# Editing a nanobody against a coiled-coil protein

The target is a coiled coil domain-containing protein from Gammaproteobacteria, and the binder is a 121-residue nanobody.

Target sequence: MDNKDAFEKKHEAKIEEMKAEIDRLKAKAKQSEAESEIKYEEKINELEALKDDAENKLEEVKKSSKDAWSDVSKGLESATESLSTALKSASQQFKK

Starting design: EVQLVESGGGVVQPGGSLRLSCAASGFRSSNTAMYWYRQAAGIERELIARIGFFGGTDYVDSVKGRFTISRDNSENTMYLQMNSLRAEDTGLYYCAKPGLDPATGRVALIWGQGTLVTVSS

Structure prediction before any mutation:
């Protein structure tokens, strides 16, 4: 497995794990009272937008050549980190 | 790629009905809130209807009781049923969803191209 392949598989796995956690948060949000439901919807919308961005950036890395993928790799790292940070924040908010 | 494509606009007499469609691709419609906006000539787009991923709906007062937003997640499509149309409903109708603005990195709306509704006698 070369460096690009390892980078792709690492971030793909991270994104899949975070997608599963978003689905868990959605299930918790459905059990909430109405006013909390609106607040949780806004957070879920944010998480879904960040997930879509990370997936798009992963596709950009997959499509890039082995000589040029570093140009797009920092975008994927930033996108997955932003999603991870937002997800941790959301998980604390949803614990109640 | 995220895309939203509106259809169903047309010319209709006052009191008539239209059903607008918003076909979604590049995302699942069940995963996000989705919106209908309209834009009359010379003014900014205004939100008129919202459906959340839990299915909750919300409307501006001027369309309550006349317009119904709905979603068919198996077809990945959102709808706006517009009844009792009035001349002031004339405008370009857009569907939208939350996404990221690539210029700023902030959450912003992703828009369709719009569909024109004309209510005239």
């Amino acid at each position: 497995m070369d460096n690009k392949d390892a980078f792709e598989k690492k971030h793909e796995a991270k994104i899949e794990e975070m997608k599963a956690e978003i689905d868990r948060l959605k299930a918790k949000a459905k059990q909430s009272e109405a006013e909390s439901e609106i607040k949780y919807e806004e957070k879920i919308n944010e998480l879904e937008a960040l997930k879509d961005d990370a997936e798009n950036k992963l596709e950009e890395v997959k499509k890039s050549s082995k000589d040029a993928w570093s140009d797009v790799s920092k975008g994927l790292e930033s996108a997955t980190e932003s999603l991870s940070t937002a997800l941790k924040s959301a998980s604390q908010q949803f614990k109640k | 790629e995220v895309q939203l494509v509106e259809s169903g606009g047309g010319v209709v007499q006052p009191g008539g009905s239209l059903r607008l469609s918003c076909a979604a691709s590049g995302f699942r419609s069940s995963n996000t809130a989705m919106y209908w906006y309209r834009q009359a000539a010379g003014i900014e787009r205004e939100l008129i209807a919202r459906i959340g991923f839990f299915g909750g709906t919300d409307y501006v007062d001027s369309v309550k009781g006349r317009f119904t937003i709905s979603r068919d997640n198996s077809e990945n499509t959102m709808y706006l049923q517009m009844n009792s149309l009035r001349a002031e409903d004339t405008g370009l109708y857009y569907c939208a969803k939350p996404g990221l603005d690539p210029a700023t990195g902030r959450v912003a709306l992703i828009w369709g191209q719009g569909t024109l509704v004309t209510v005239s006698s």

The starting design has no reliably predicted position on the target. All structures and outcomes here are computed from models of the binding interface, not measured.

Each candidate edits the parent sequence, meaning the best design so far, and edits carry forward only when they improve on it. Numbering is sequential along each chain and follows no antibody scheme. CDR1, CDR2 and CDR3 are the binding loops, and residues belong to the binder unless marked as the target's.

## Candidate 1: F53Y and L100M

Put simply, F53Y with L100M is predicted to make the binder stick less tightly. The edits add a hydroxyl to a CDR2 ring and replace a branched CDR3 side chain with a flexible one. Neither design settles into a dependable pose, so contacts cannot explain the loss.

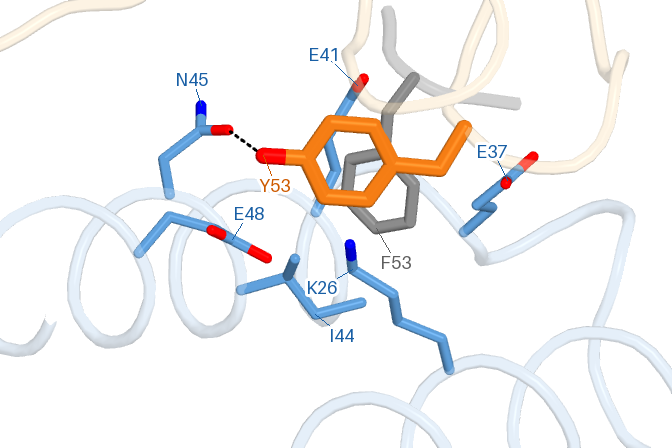
F53Y near target K26, E41 and I44, with the old side chain gray, the new one orange and target residues blue. Throughout, dashed lines are the polar contacts of just the one model drawn; the discussion ignores those that don't recur across predictions.

## Candidate 2: G99F

What is modeled here is G99F, and it appears to impair binding. A bulky ring in place of glycine may restrict CDR3, but the binder's placement remains too uncertain to tell.

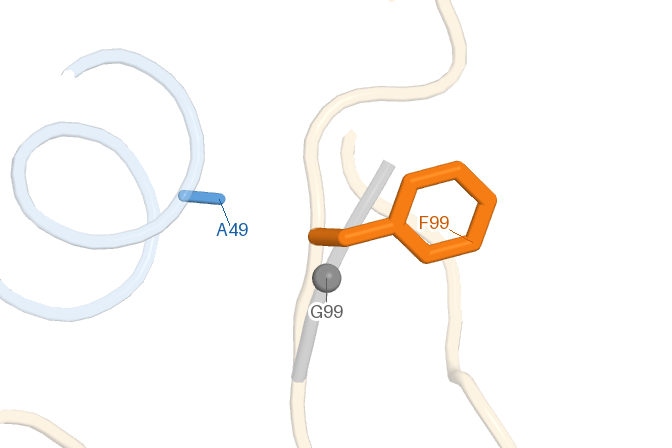
G99F beside target A49.

## Candidate 3: N31I

N31I in CDR1 greatly strengthens predicted binding. The binder now takes a well-defined position on the target's helices, with the I31 backbone hydrogen-bonding to target K26 and E48. Isoleucine's side chain cannot form such bonds, so its benefit may be indirect, perhaps through a nonpolar, branched shape that settles the loop. This candidate becomes the parent sequence.

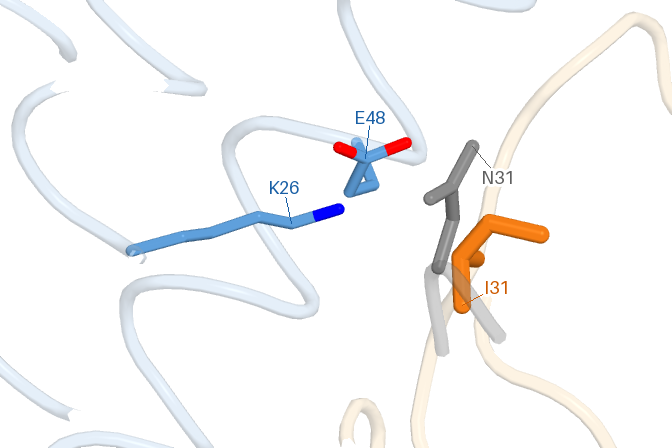
N31I with target K26 and E48.

## Candidate 4: R28T

With R28T, predicted binding goes down. In CDR1, R28 lies along target D52, E55 and N56, hydrogen-bonding to D52 and N56. The shorter threonine reaches only target D52. Although F27 gains contact with target N56, S29, S30 and I31 lose backbone hydrogen bonds, which suggests a looser hold along the loop.

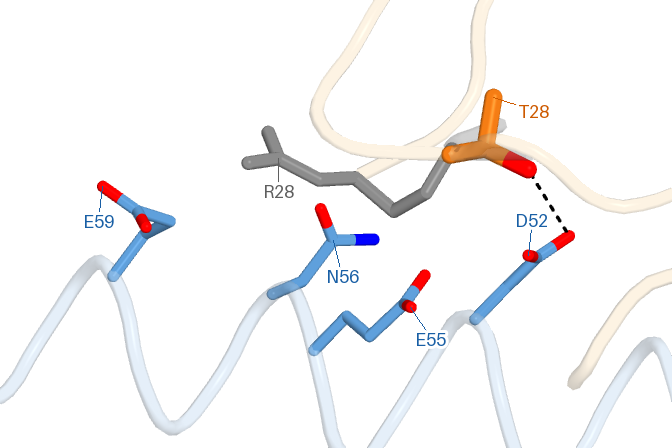
R28T with target D52, E55, N56 and E59.

## Candidate 5: I31D

When I31D is introduced into the parent sequence, predicted binding is greatly weakened. The pose that held the I31 backbone against target K26 and E48 becomes unreliable. Aspartate may be repelled by target E48, or may fail to support the loop as isoleucine does.

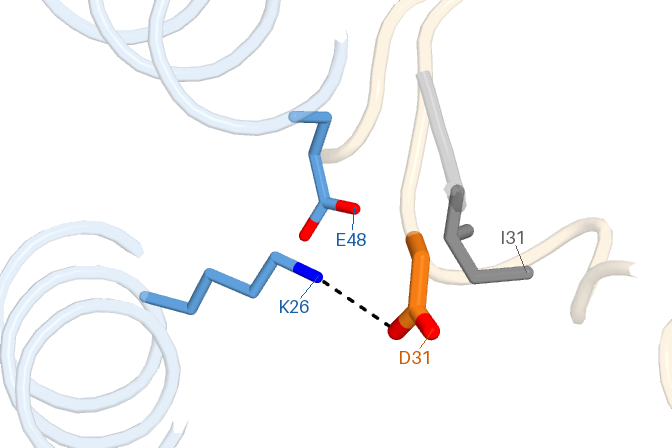
I31D with target K26 and E48.

## Candidate 6: L100I

In short, L100I is expected to leave the binder sticking about as before. Isoleucine keeps leucine's contact with target D53 and adds target A49, while S29 loses a hydrogen bond to target E55. This CDR3 position seems to accept either branched shape.

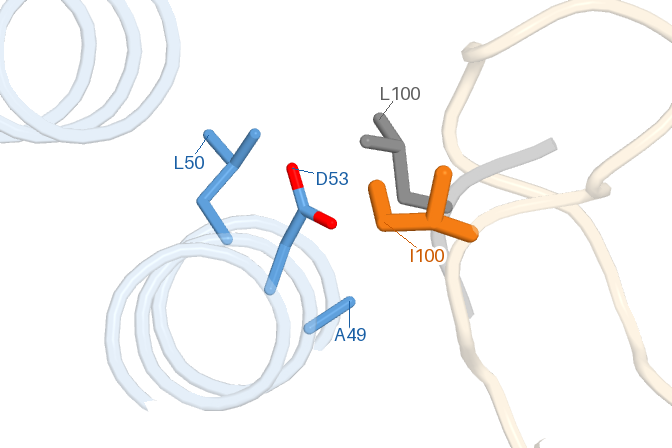
L100I with target A49, L50 and D53.

## Candidate 7: F53Y

F53Y is modeled alone this time, and it appears to impair binding severely. F53 rests against target K26, E37 and I44, whereas the tyrosine version has no dependable placement. The only chemical difference is a hydroxyl, so this patch may tolerate a polar tip poorly.

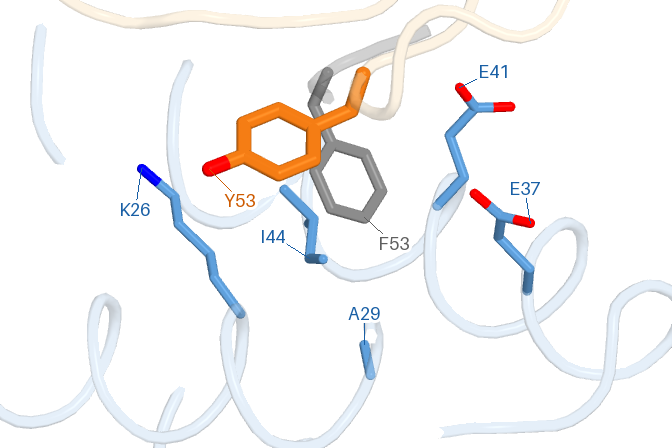
F53Y among target K26, E37, E41 and I44.

## Candidate 8: A33S and L100V

A33S in CDR1, paired with L100V in CDR3, strengthens predicted binding. Serine keeps alanine's backbone hydrogen bond to target N45, and its small hydroxyl adds bonds to target E41 and N45. Valine retains contact with target D53 and also meets the nonpolar target L50.

Nearby, F53 gains a backbone bond to target E41, although S29 and I31 give up some hydrogen bonds. Either edit could supply the improvement, and both enter the parent sequence.

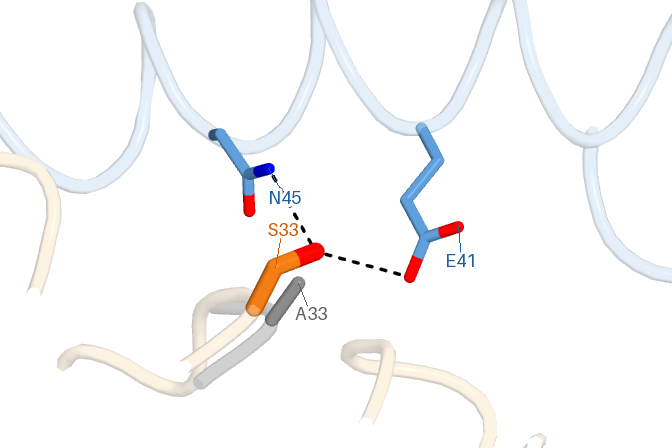
A33S with target E41 and N45.

## Candidate 9: S33F and G52Y

What happens with S33F and G52Y is that predicted binding falls sharply. F33 presses against target N45 and E48 but lacks serine's hydrogen bonds. In CDR2, Y52 leans on target E41, which glycine only grazed. S30 also loses its bond to target D52, so the two rings may crowd out a close polar fit.

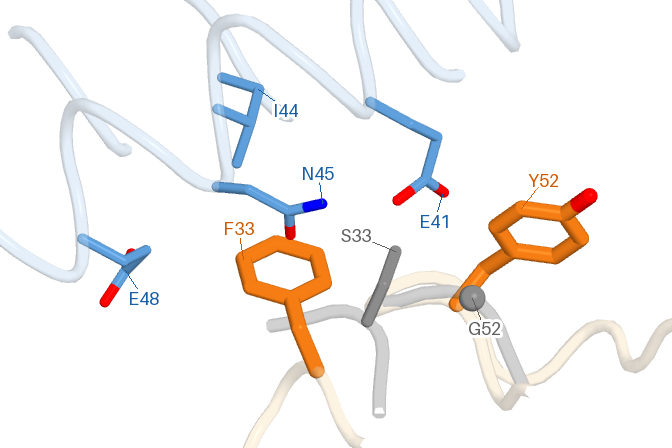
S33F and G52Y with target E41, I44, N45 and E48.

## Candidate 10: F27K and S29R

When F27K and S29R are introduced, predicted binding is essentially unchanged. Position 27 trades a glancing contact with target D52 for one with target E59, and position 29 has no lasting partner before or after. The added positive charges seem too loosely engaged to benefit from the acidic surface.

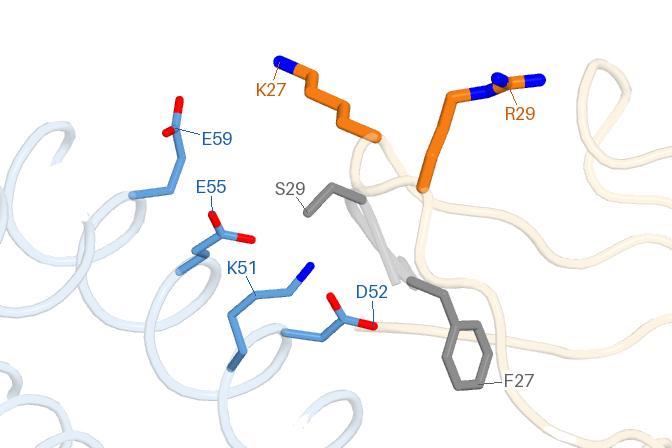
S29R and F27K with target K51, D52, E55 and E59.

## Candidate 11: I31N and V100I

Put simply, I31N with V100I is predicted to make the binder stick far less tightly. Where I31 only brushed the target, N31 hydrogen-bonds to target K26 and contacts target E48. I100 adds target A49, but G26 and R28 lose their bonds to target N56.

Candidate 3 makes I31N the likelier cause. Gaining contacts at an edited residue need not improve the whole interface.

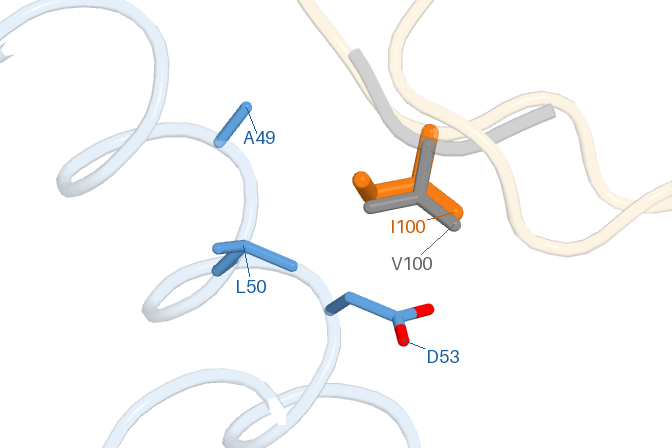
V100I with target A49, L50 and D53.

## Candidate 12: I31K and R50K

The modeled pair is I31K and R50K, and it appears to impair binding. K50 in CDR2 preserves arginine's salt bridge to target E41. K31, however, replaces a light nonpolar touch with a positive charge near target K26, and G26 and R28 again lose their bonds to target N56. Repulsion is plausible, though the edits are not tested separately.

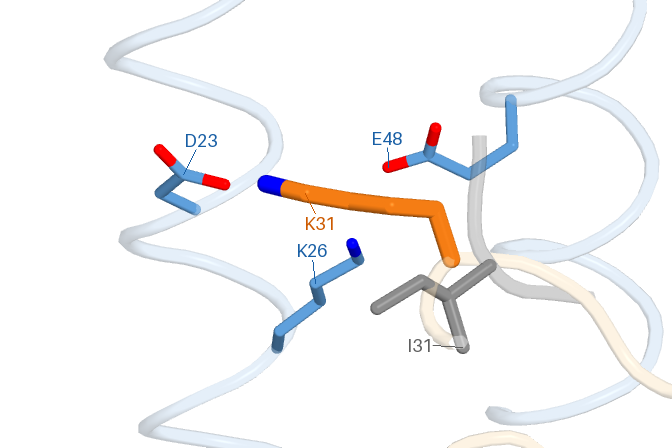
I31K with target D23, K26 and E48.

## Candidate 13: S30G and S33H

S30G and S33H, both in CDR1, greatly weaken predicted binding. Glycine gives up S30's contact with target E48 and its hydrogen bond to target D52. Histidine still bonds to target N45, but loses the backbone bond there and the bond to target E41. Disturbing both polar attachments may explain the size of the loss.

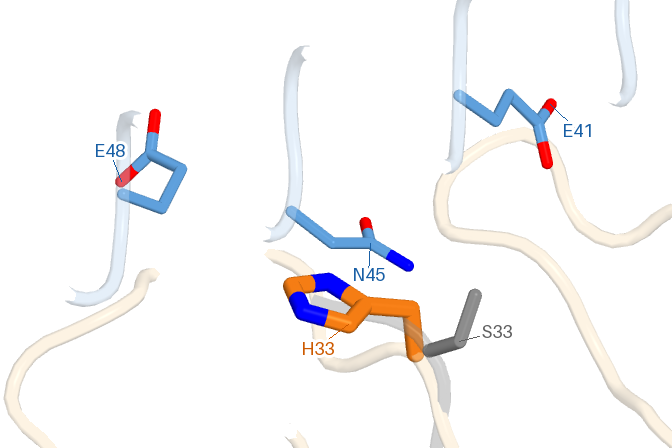
S33H with target E41, N45 and E48.

## Candidate 14: S29E and S33K

With S29E and S33K, computed binding drops steeply. Position 29 remains without a regular partner, while K33 keeps only the backbone bond to target N45. The R50 salt bridge to target E41 also disappears. Lysine's charge might seem suited to this acidic patch, but its length probably disrupts the existing arrangement.

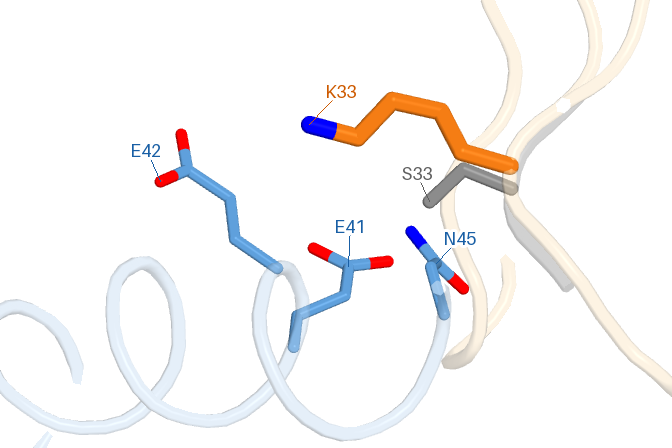
S33K with target E41, E42 and N45.

## Candidate 15: S29R

When S29R alone is placed in the parent sequence, predicted binding is left much the same. Serine has no persistent contact, and arginine only skims target K51 and D52, consistent with a side chain that contributes little.

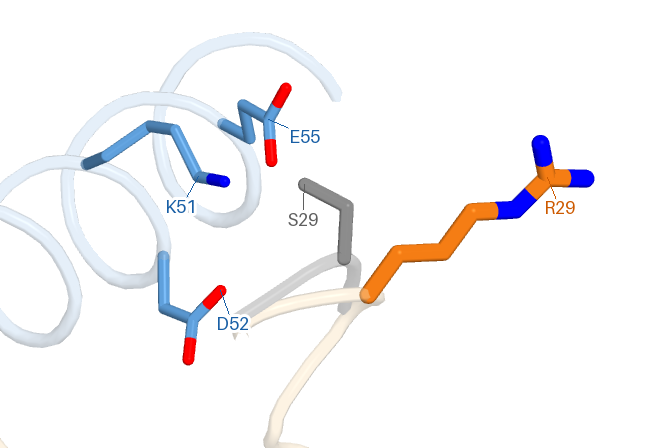
S29R with target K51, D52 and E55.

## Candidate 16: S30R and G52K

Simply stated, S30R with G52K is expected to leave the binder holding about as tightly. R30 loses serine's contacts with target E48 and D52, but S29 picks up both partners, which may compensate. K52 sits more firmly against target E41 than glycine did, while F53 loses its backbone bond to that residue.

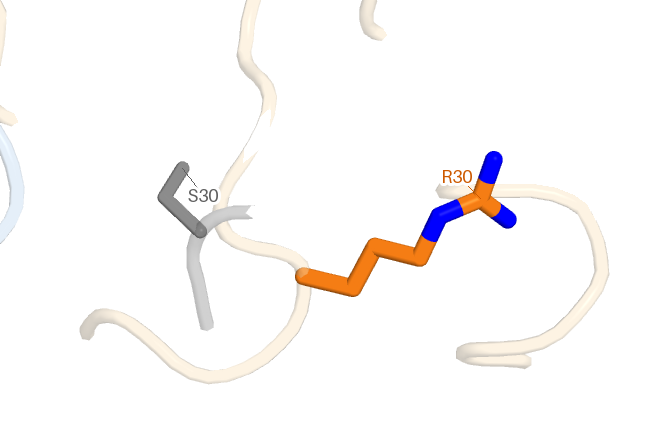
S30R, with the old binder laid onto the new pose and no target residue near enough to draw.

## Candidate 17: F53L and V100I

What is modeled here is F53L with V100I, and binding appears essentially unaffected. Leucine loses the ring's contact with target K26 but stays against target E41 and I44, keeping the backbone bond. I100 adds target A49. In this pairing, position 53 does not seem to need an aromatic ring.

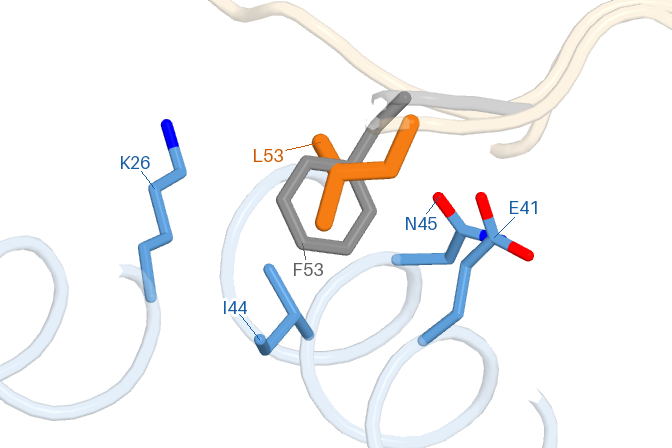
F53L with target K26, E41, I44 and N45.

## Candidate 18: F53K

F53K in CDR2 weakens predicted binding. Lysine keeps phenylalanine's partners and adds a salt bridge to target E48. It also brings its charge close to target K26, and S33 loses its bond to target E41. Repulsion and the cost of placing a charge beside nonpolar target I44 may outweigh the new bridge.

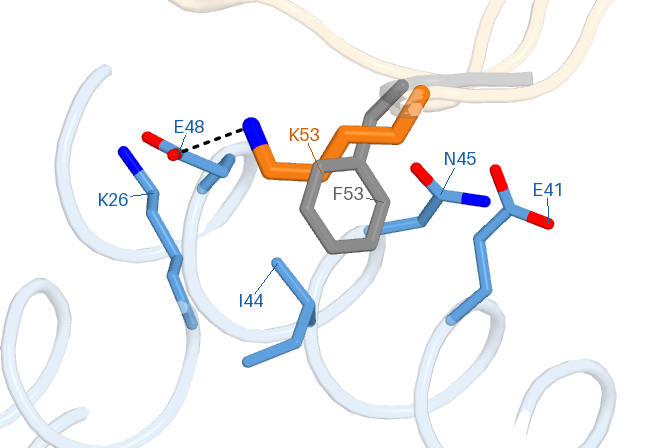
F53K with target K26, E41, I44 and E48.

## Candidate 19: R28T and F53I

What happens with R28T and F53I is that predicted binding goes up. T28 replaces arginine's broad contact with a hydrogen bond to target E55. I53 leaves target K26 and fits against target E41, I44 and N45, keeping the backbone bond. S30 gains hydrogen bonds to target E48 and K51, while S33 loses its bond to target E41.

R28T alone was unfavorable in an earlier parent sequence, which hints at a benefit from isoleucine, but F53I is never tested alone. Both edits are kept.

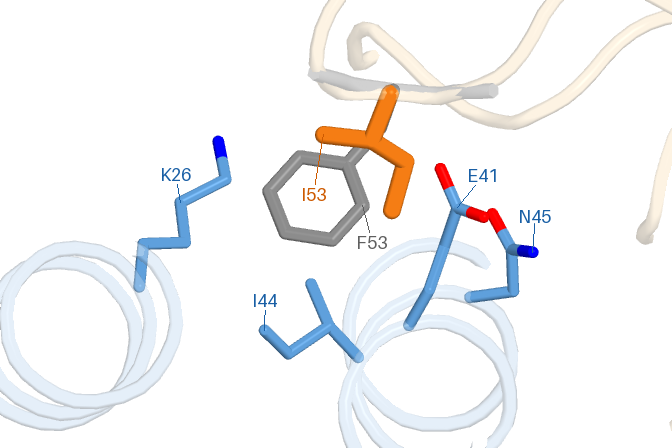
F53I with target K26, E41, I44 and N45.

## The resulting design

Candidate 19 is the best overall, carrying R28T, N31I, A33S, F53I and L100V. It has a confidently modeled interface and is predicted to bind far better than the starting design.

Final sequence: EVQLVESGGGVVQPGGSLRLSCAASGFTSSITSMYWYRQAAGIERELIARIGIFGGTDYVDSVKGRFTISRDNSENTMYLQMNSLRAEDTGLYYCAKPGVDPATGRVALIWGQGTLVTVSS

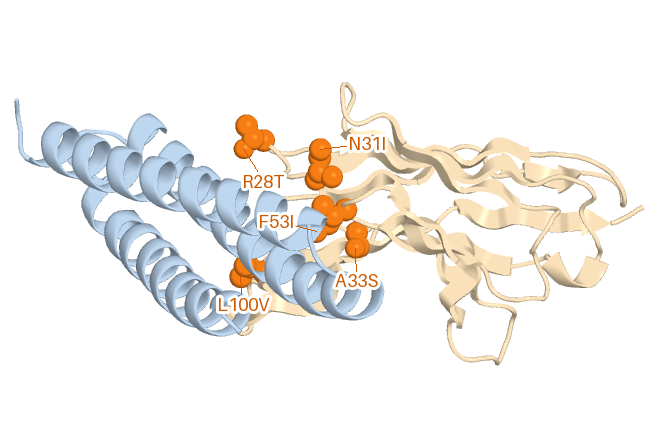
The whole final complex, with the target pale blue, the binder pale orange and side chains that differ from the start as orange spheres.

## What this target wants from a binder

The predictions favor short polar side chains in CDR1 along the target's acidic helical face. T28 bonds to target E55, S30 to target E48, K51 and D52, and S33 to target N45. The support for T28 depends on its sequence context. Isoleucine is the preferred residue among those tried at position 31, possibly because it shapes the loop.

The favored design surrounds these bonds with nonpolar packing. I53 covers target I44 and its neighbors, F54 meets target A29, K30 and E37, and V100 and V107 share target L50. Positive charges have specific partners, R50 with target E41 and K97 with target D52. Positions 54, 97 and 107 are never varied, so their roles rest on modeled contacts alone.

The predictions disfavor polar or charged residues at position 31, and tyrosine or lysine at 53. They also argue for keeping position 33 small, since every candidate with a large residue there fares far worse, although each carries a second edit. Adding positive charge without a close partner, as at position 29, brings no predicted gain.